An antibody Fv and its mutants against a CBS domain-containing protein

The starting design was an antibody Fv that sat across strand and loop residues of a CBS domain-containing protein, mostly through its heavy chain. All structures and binding outcomes here are computed predictions, not measurements.

Target: MNLLTDNEKISAAEDVQDLILASGQEAVLLRSQPGERLYGSDDATYEEVGPFPLEFVETPPEDLSNKIDAVACVLPDMDIRQEDHIRSEADEFRVQTIEDERLFGVVTHKVLKLVRLHGS

Starting design: VH: EVQLVESGAEVKKPGSSVKVSCKASGYKFSNYFIHWVRQAPGQGLEWMGGILAVLNLIYYAQKFQGRVTITADESTSTAYMELSSLRSEDTAVYYCARRGDGRRYALLVWGQGTTVTVSS VL: QSALTQPASVSGSLGQSVTISCTGTSSDVGNLKYVSWYQQHPGKAPNLMIYETTRASGVSNRFSGSKSGNTASLTISGLQAEDEADYYCSSSTKFGQLVFGGGTKLTVL

Modelled complex:
Amino acid sequence: MNLLTDNEKISAAEDVQDLILASGQEAVLLRSQPGERLYGSDDATYEEVGPFPLEFVETPPEDLSNKIDAVACVLPDMDIRQEDHIRSEADEFRVQTIEDERLFGVVTHKVLKLVRLHGS
Amino acid sequence: EVQLVESGAEVKKPGSSVKVSCKASGYKFSNYFIHWVRQAPGQGLEWMGGILAVLNLIYYAQKFQGRVTITADESTSTAYMELSSLRSEDTAVYYCARRGDGRRYALLVWGQGTTVTVSS
Amino acid sequence: QSALTQPASVSGSLGQSVTISCTGTSSDVGNLKYVSWYQQHPGKAPNLMIYETTRASGVSNRFSGSKSGNTASLTISGLQAEDEADYYCSSSTKFGQLVFGGGTKLTVL
């Protein structure tokens, strides 16, 4: 059953994005720099970028079983990439997957499945 | 040294547009939010919007939606604010500001300000 | 109307202390978050003094900030003539939005 107009579908997507923005949660993105492999090393140097808005959600049991440590929602147009890391408060994560989520066929946000990095 | 240098003063007629530039130096330009703040003569500070270019995050104050466009050019390390359909009440000093380390809304580094006068 | 309310003016004598308040005025603002304080002398750009409860680098320990619920306060102790300026608070309770208070003129008597 589809009782929604196109404008109502867009408004529902905007409501999801407004909730992410209003959550009060944010993170810093860690992005590797090109050309940091001088001296034959494969070690990458990460630069801090941000902060940016996100909303951590309860990790589904299936994802926990697949060793996903956290799940977060971010804005749909955000230029986030699989090689990025995320730091929120004291926790750091590697971005494992990035998936678009839709409501009524309209992309509303991205879902990040995150794996906790071990502390140094 | 982190610096923000704005373009020179402008005199404009009502109905026209102004585009103020903000050239940054001393840091990796696209990794930090740049905010635009204006101040009419004898009035307080008014936030207009901001941009975090590397993540494609751009925000506008509701008051200016539809009239303001904020952009950035990483190749020249320059942010731009364009305000269209100018009115006499848009006469103000326009500042760009970069966040300090820490929270995104602690505006530590300010440009010198660009005076825009709108008169018929 | 600003969503953050500051007194229009405050005054104090040399050596005394003053407190400038900043209060959210509507449900649209909610509880204050990411509060900062700026000092502005005539003809100059604003200068960051306090972000949250931390003084910006090089700011005298005569300046302190505090927050309780929906009200933030800037306290200036040991008032000096150069403290005479306009003071603004700012807050962001929704990512991607920043608001300033209307400003407070401090007069040093």

Binder residues carry H: or L: for the heavy or light chain, and target residues have no prefix. Numbering is sequential along each chain.

In CDR-H2, H:L52 lay against G50, H:V54 against V49 and H:L57 against F52, while H:L55 nestled among V49, F52 and M78 and made a backbone hydrogen bond with D79. H:K28 and H:N31 engaged E47, H:R99 bonded to the G50 backbone, and H:R103 and H:R104 formed salt bridges with E26. The light chain reached L21, G24, E26 and the stretch from P51 to P53.

The first mutant, H:L55R, was predicted to bind far more weakly than the start. It had no reliable placement on the target, plausibly because a charged side chain suits the leucine's hydrophobic surroundings poorly.

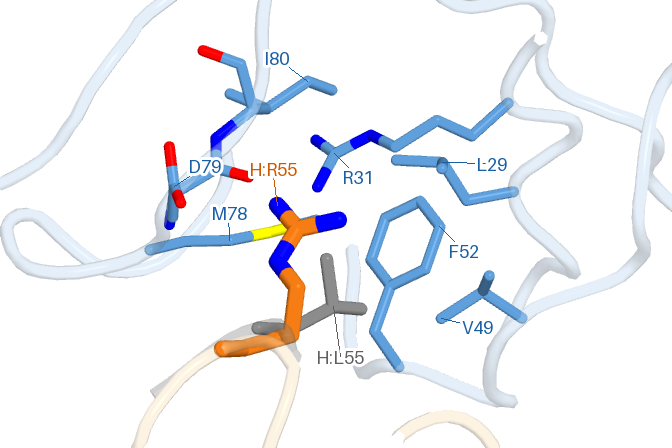
H:L55R laid onto the earlier pose near V49, F52 and M78, with the old side chain gray, the new orange and target residues blue. In every panel, a dashed line is a polar contact in that particular model; the discussion ignores those that don't recur across predictions.

Predicted affinity after H:V54F was reduced. The valine had rested on V49, and with phenylalanine the pose became uncertain. The ring may have been too bulky there.

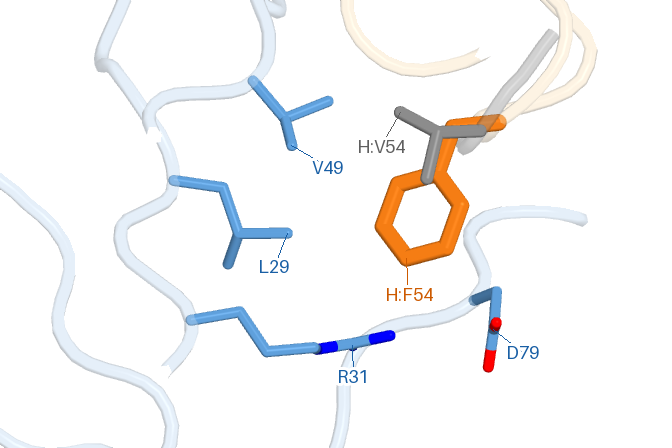
H:V54F beside R31 and V49.

With H:V54G, modelled binding moved upward, giving a new best design so far. Glycine gave up the V49 contact, but its backbone hydrogen-bonded to R31, and H:N31 gained a backbone bond with G50. Removing the side chain probably let the loop settle more favorably.

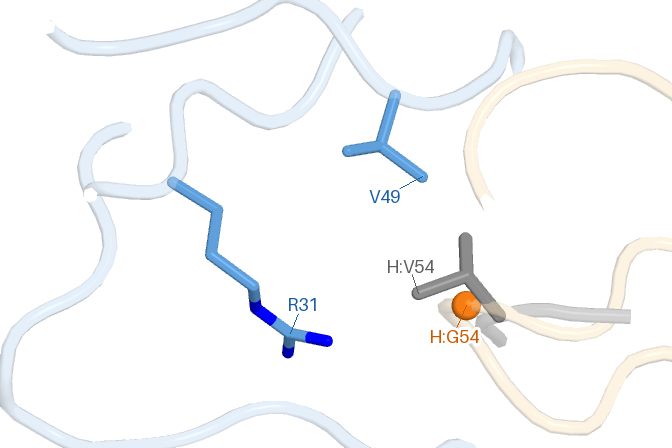
H:V54G beside R31 and V49.

For H:L52S, H:L55N and H:N56R together, the predicted direction was sharply downward. No dependable pose remained. Both leucines had covered V49 and its neighbors, and H:N56 had bonded to the D77 backbone. Lost hydrophobic packing is a likely cause, though the mutations cannot be separated.

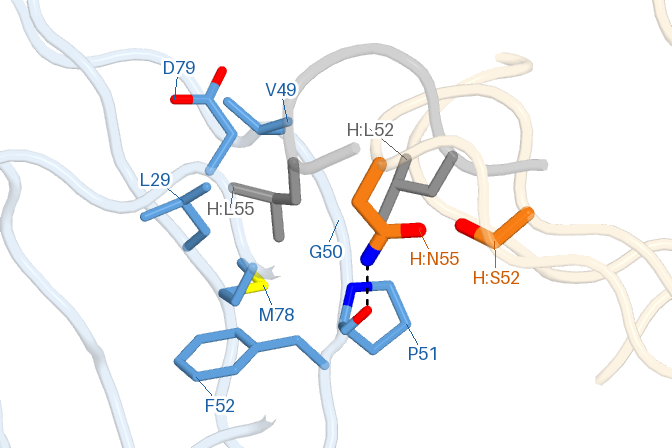
H:L55N and H:L52S near V49, G50 and F52.

H:K28T was predicted to be on par with the best design so far and was not kept. A hydrogen bond to E47 replaced the lysine's salt bridge and packing, suggesting that the charge was dispensable.

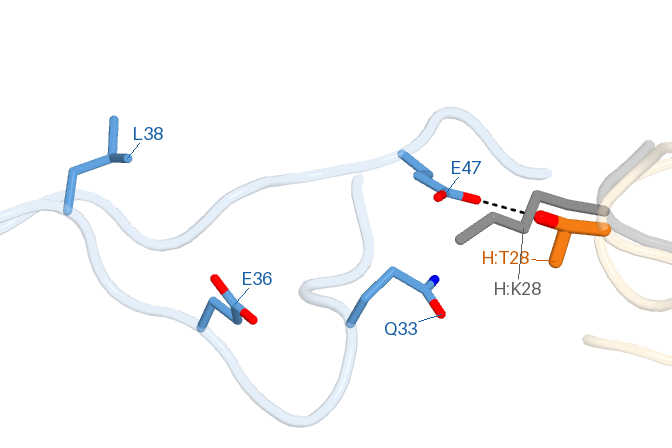
H:K28T near Q33 and E47.

The H:L55F mutant was expected to bind more weakly than the best design so far. The ring still reached V49, F52 and M78, but the backbone bond with D79 disappeared, as did the bonds from H:G54 to R31 and H:N56 to D77. The extra bulk seems to have displaced the loop.

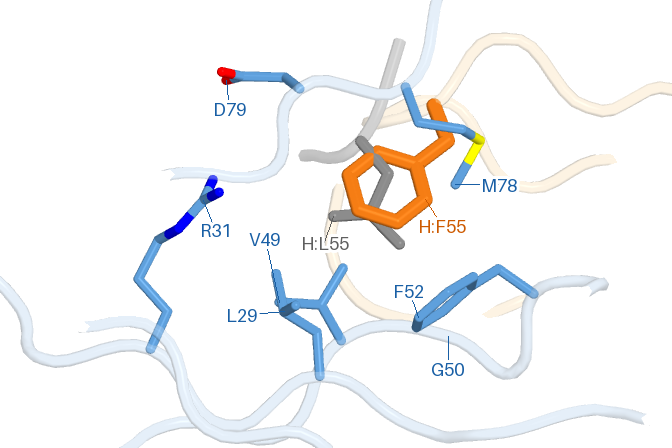
H:L55F among V49, F52, M78 and D79.

Computed affinity improved after H:L57F with H:R99G, and both were carried forward. The leucine had touched F52 and M78, whereas phenylalanine spread over P53, L75 and M78. Glycine lost the arginine's hold on G50 and P51. The ring's hydrophobic reach could explain the gain, but neither mutation was tried alone.

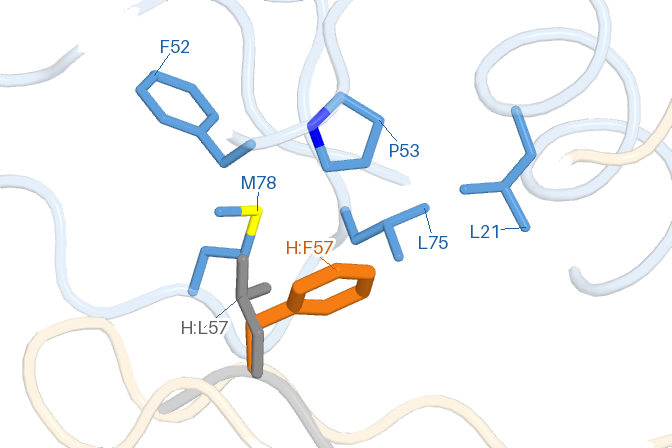
H:L57F near P53, L75 and M78.

Modelled binding rose again with H:K28T, H:F33Y and H:G99R, and this became the best design so far. Where H:F33 had grazed P51, tyrosine lay on G50 and P51 and hydrogen-bonded to the P51 backbone. The restored arginine recovered its G50 bond, while threonine only brushed Q33 and E47. The added backbone bonds may together account for the improvement.

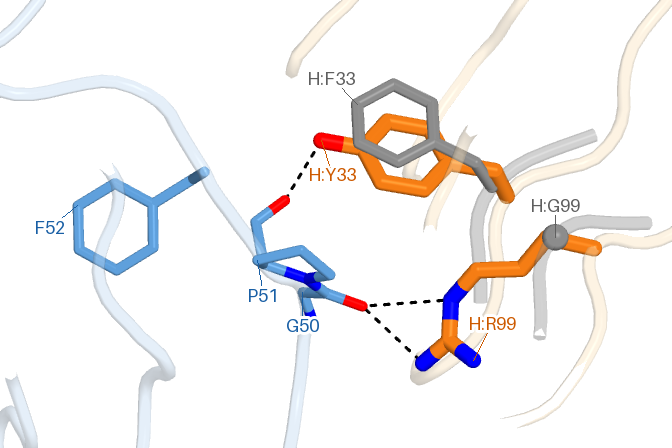
H:F33Y and H:G99R beside G50 and P51.

For H:L55I, the predicted direction was upward, and the mutation was kept. Isoleucine retained F52 and the D79 backbone bond, trading L29, V49 and I80 for M78. Its branching may fit better, although the contacts do not clearly explain the gain.

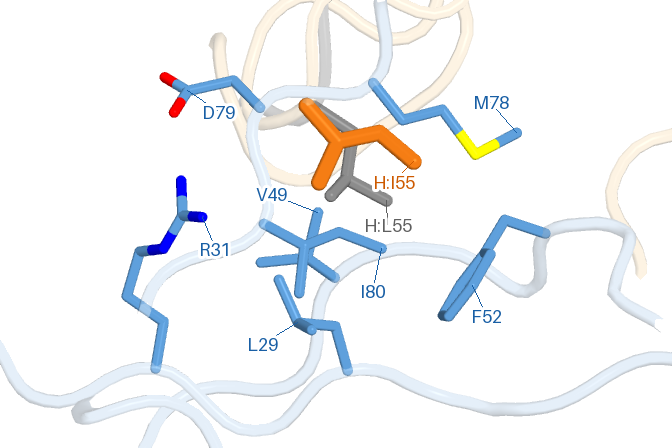
H:L55I near F52, M78 and D79.

Combining H:Y33V, H:L52Q and L:K94Y gave a binder predicted to be far looser than the best design so far. Its position could not be established. L:K94 had only skimmed L21 and A22, so disturbing the heavy chain's cover over V49, G50 and P51 seems the likelier cause.

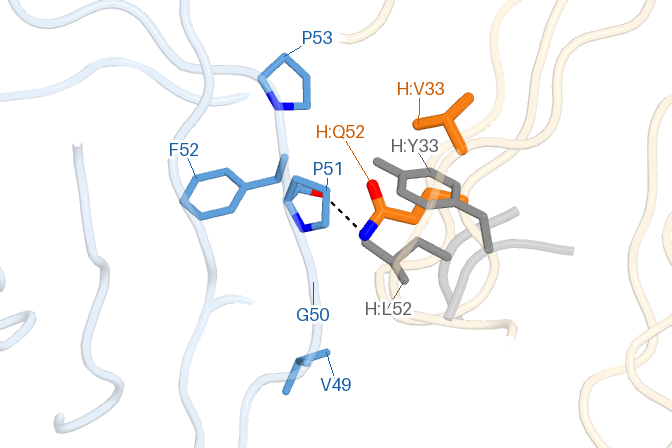
H:L52Q and H:Y33V near V49, G50 and P51.

The mutant with H:I55L, H:F57L and H:R99E was predicted to bind about as strongly as the best design so far, which stayed in place. Both leucines made hydrophobic contacts, while glutamate lost the G50 bond. L:F95 shifted from A22 onto E26, P51 and F52, which may have compensated.

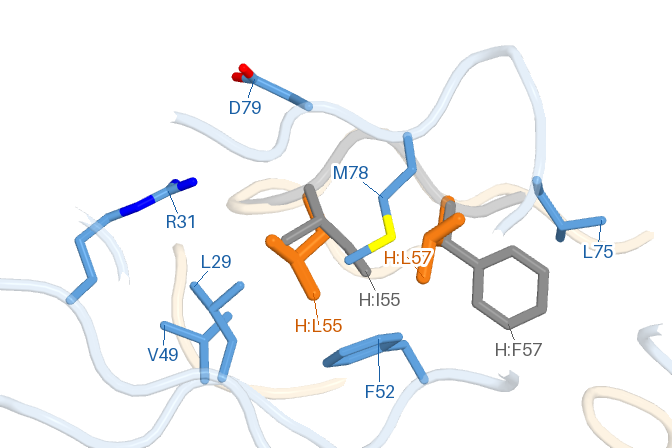
H:I55L and H:F57L near V49, F52 and M78.

Predicted affinity after H:R104H was essentially unchanged, and arginine was retained. Histidine made no lasting contact in place of the E26 salt bridge, but H:Y105 picked up a hydrogen bond to E26, perhaps offsetting the loss.

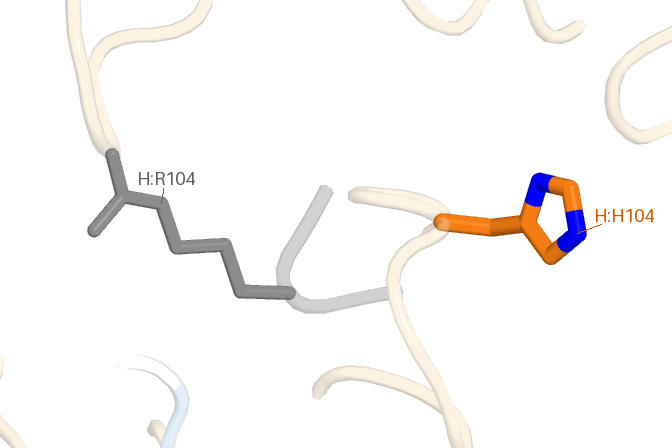
H:R104H, with the old binder laid onto the new pose and no target residue close enough to draw.

With L:F95Y, modelled binding moved neither up nor down appreciably, and the mutation was left out. Either ring rested on A22, and a backbone bond gained between H:N31 and G50 brought no evident benefit.

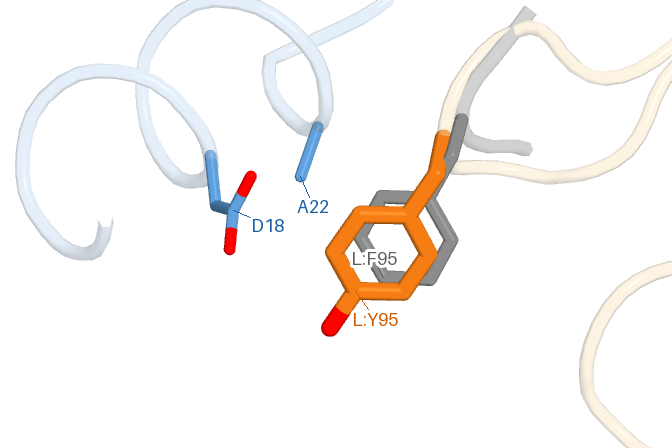
L:F95Y near D18 and A22.

For H:L52I, H:G54Q and H:F57V, the computed direction was steeply downward. Isoleucine preserved the V49 and G50 contacts, and glutamine kept the R31 bond while touching V49. Valine held M78 but lost P53 and L75. That shorter reach is a plausible cause, though the other mutations may have contributed.

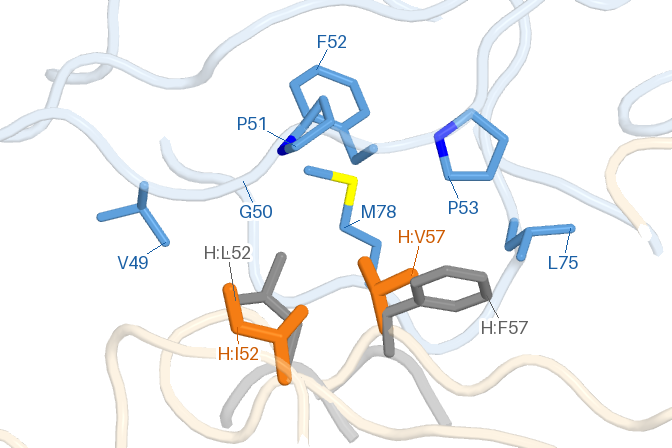
H:F57V and H:L52I near V49, P53, L75 and M78.

H:L52M with L:Y34T was predicted to bind much more loosely than the best design so far. Methionine still covered V49 and G50, and the tyrosine had only grazed E26. H:R99 lost its G50 bond, but that loss had been tolerated before, so the contacts leave this large drop unexplained.

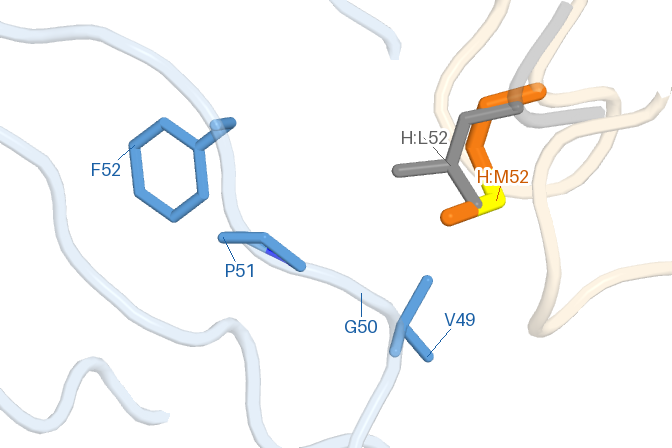
H:L52M beside V49 and G50.

The mutant carrying H:Y33E, H:N56H and L:F95S was expected to bind about as well as the best design so far and was not adopted. Glutamate lost the P51 bond, histidine exchanged the D77 bond for packing against D79, and serine scarcely reached the target. New contacts from H:N31 to E48 and G50, and from H:R104 to E26, may have balanced this.

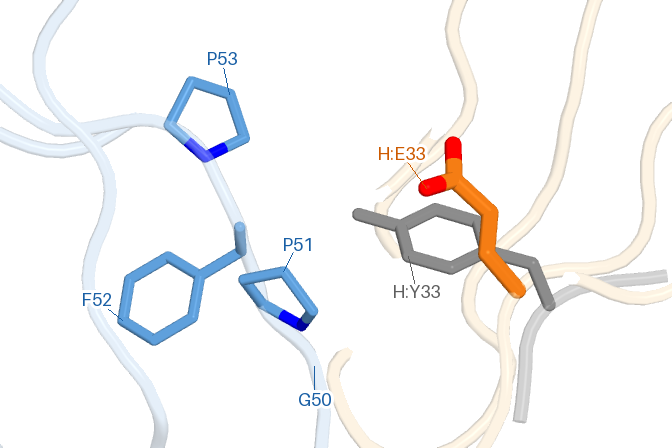
H:Y33E beside G50 and P51.

Predicted affinity after H:I55L with H:F57V was greatly reduced. Leucine kept hydrophobic contacts and the D79 bond, but valine lost P53 and L75 and hardly met M78. Since H:L55 had been tolerated alongside H:L57 and H:E99, the short valine is the stronger suspect.

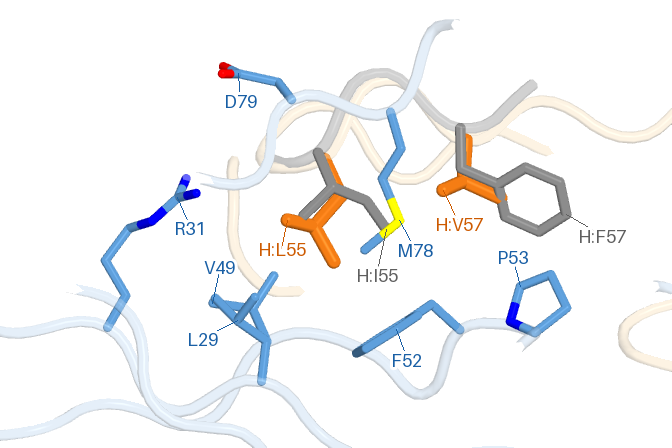
H:I55L and H:F57V near F52, P53 and M78.

The best design overall was the one reached with H:L55I, differing from the start by H:K28T, H:F33Y, H:V54G, H:L55I and H:L57F. It was predicted to bind far better than the start, with a well-defined modelled interface.

Final design: VH: EVQLVESGAEVKKPGSSVKVSCKASGYTFSNYYIHWVRQAPGQGLEWMGGILAGINFIYYAQKFQGRVTITADESTSTAYMELSSLRSEDTAVYYCARRGDGRRYALLVWGQGTTVTVSS VL: QSALTQPASVSGSLGQSVTISCTGTSSDVGNLKYVSWYQQHPGKAPNLMIYETTRASGVSNRFSGSKSGNTASLTISGLQAEDEADYYCSSSTKFGQLVFGGGTKLTVL

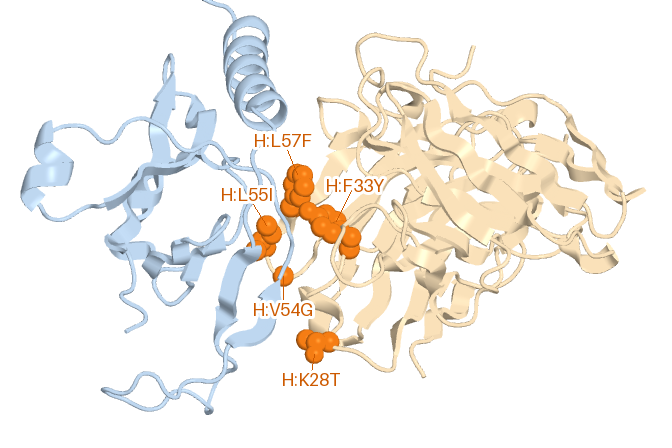
The final complex, with the target pale blue, the binder pale orange and side chains that differ from the start as orange spheres.

Against this target, the predictions favor a hydrophobic CDR-H2 covering V49 through P53, L75 and M78, with hydrogen bonds to R31 and the D79 backbone. They prefer glycine at H:54, isoleucine or secondarily leucine at H:55, and phenylalanine at H:57, where leucine was also tolerated. They also support keeping H:L52, although its replacements were only tried in combinations. H:Y33 and H:R99 offer bonds to the P51 and G50 backbone, but each could be replaced when other contacts shifted, and H:28, H:104 and L:95 accepted the substitutions tried. The changes to avoid are a bulky ring at H:54, arginine or phenylalanine at H:55, and probably polar residues at H:52 or H:55 and a side chain as short as valine at H:57.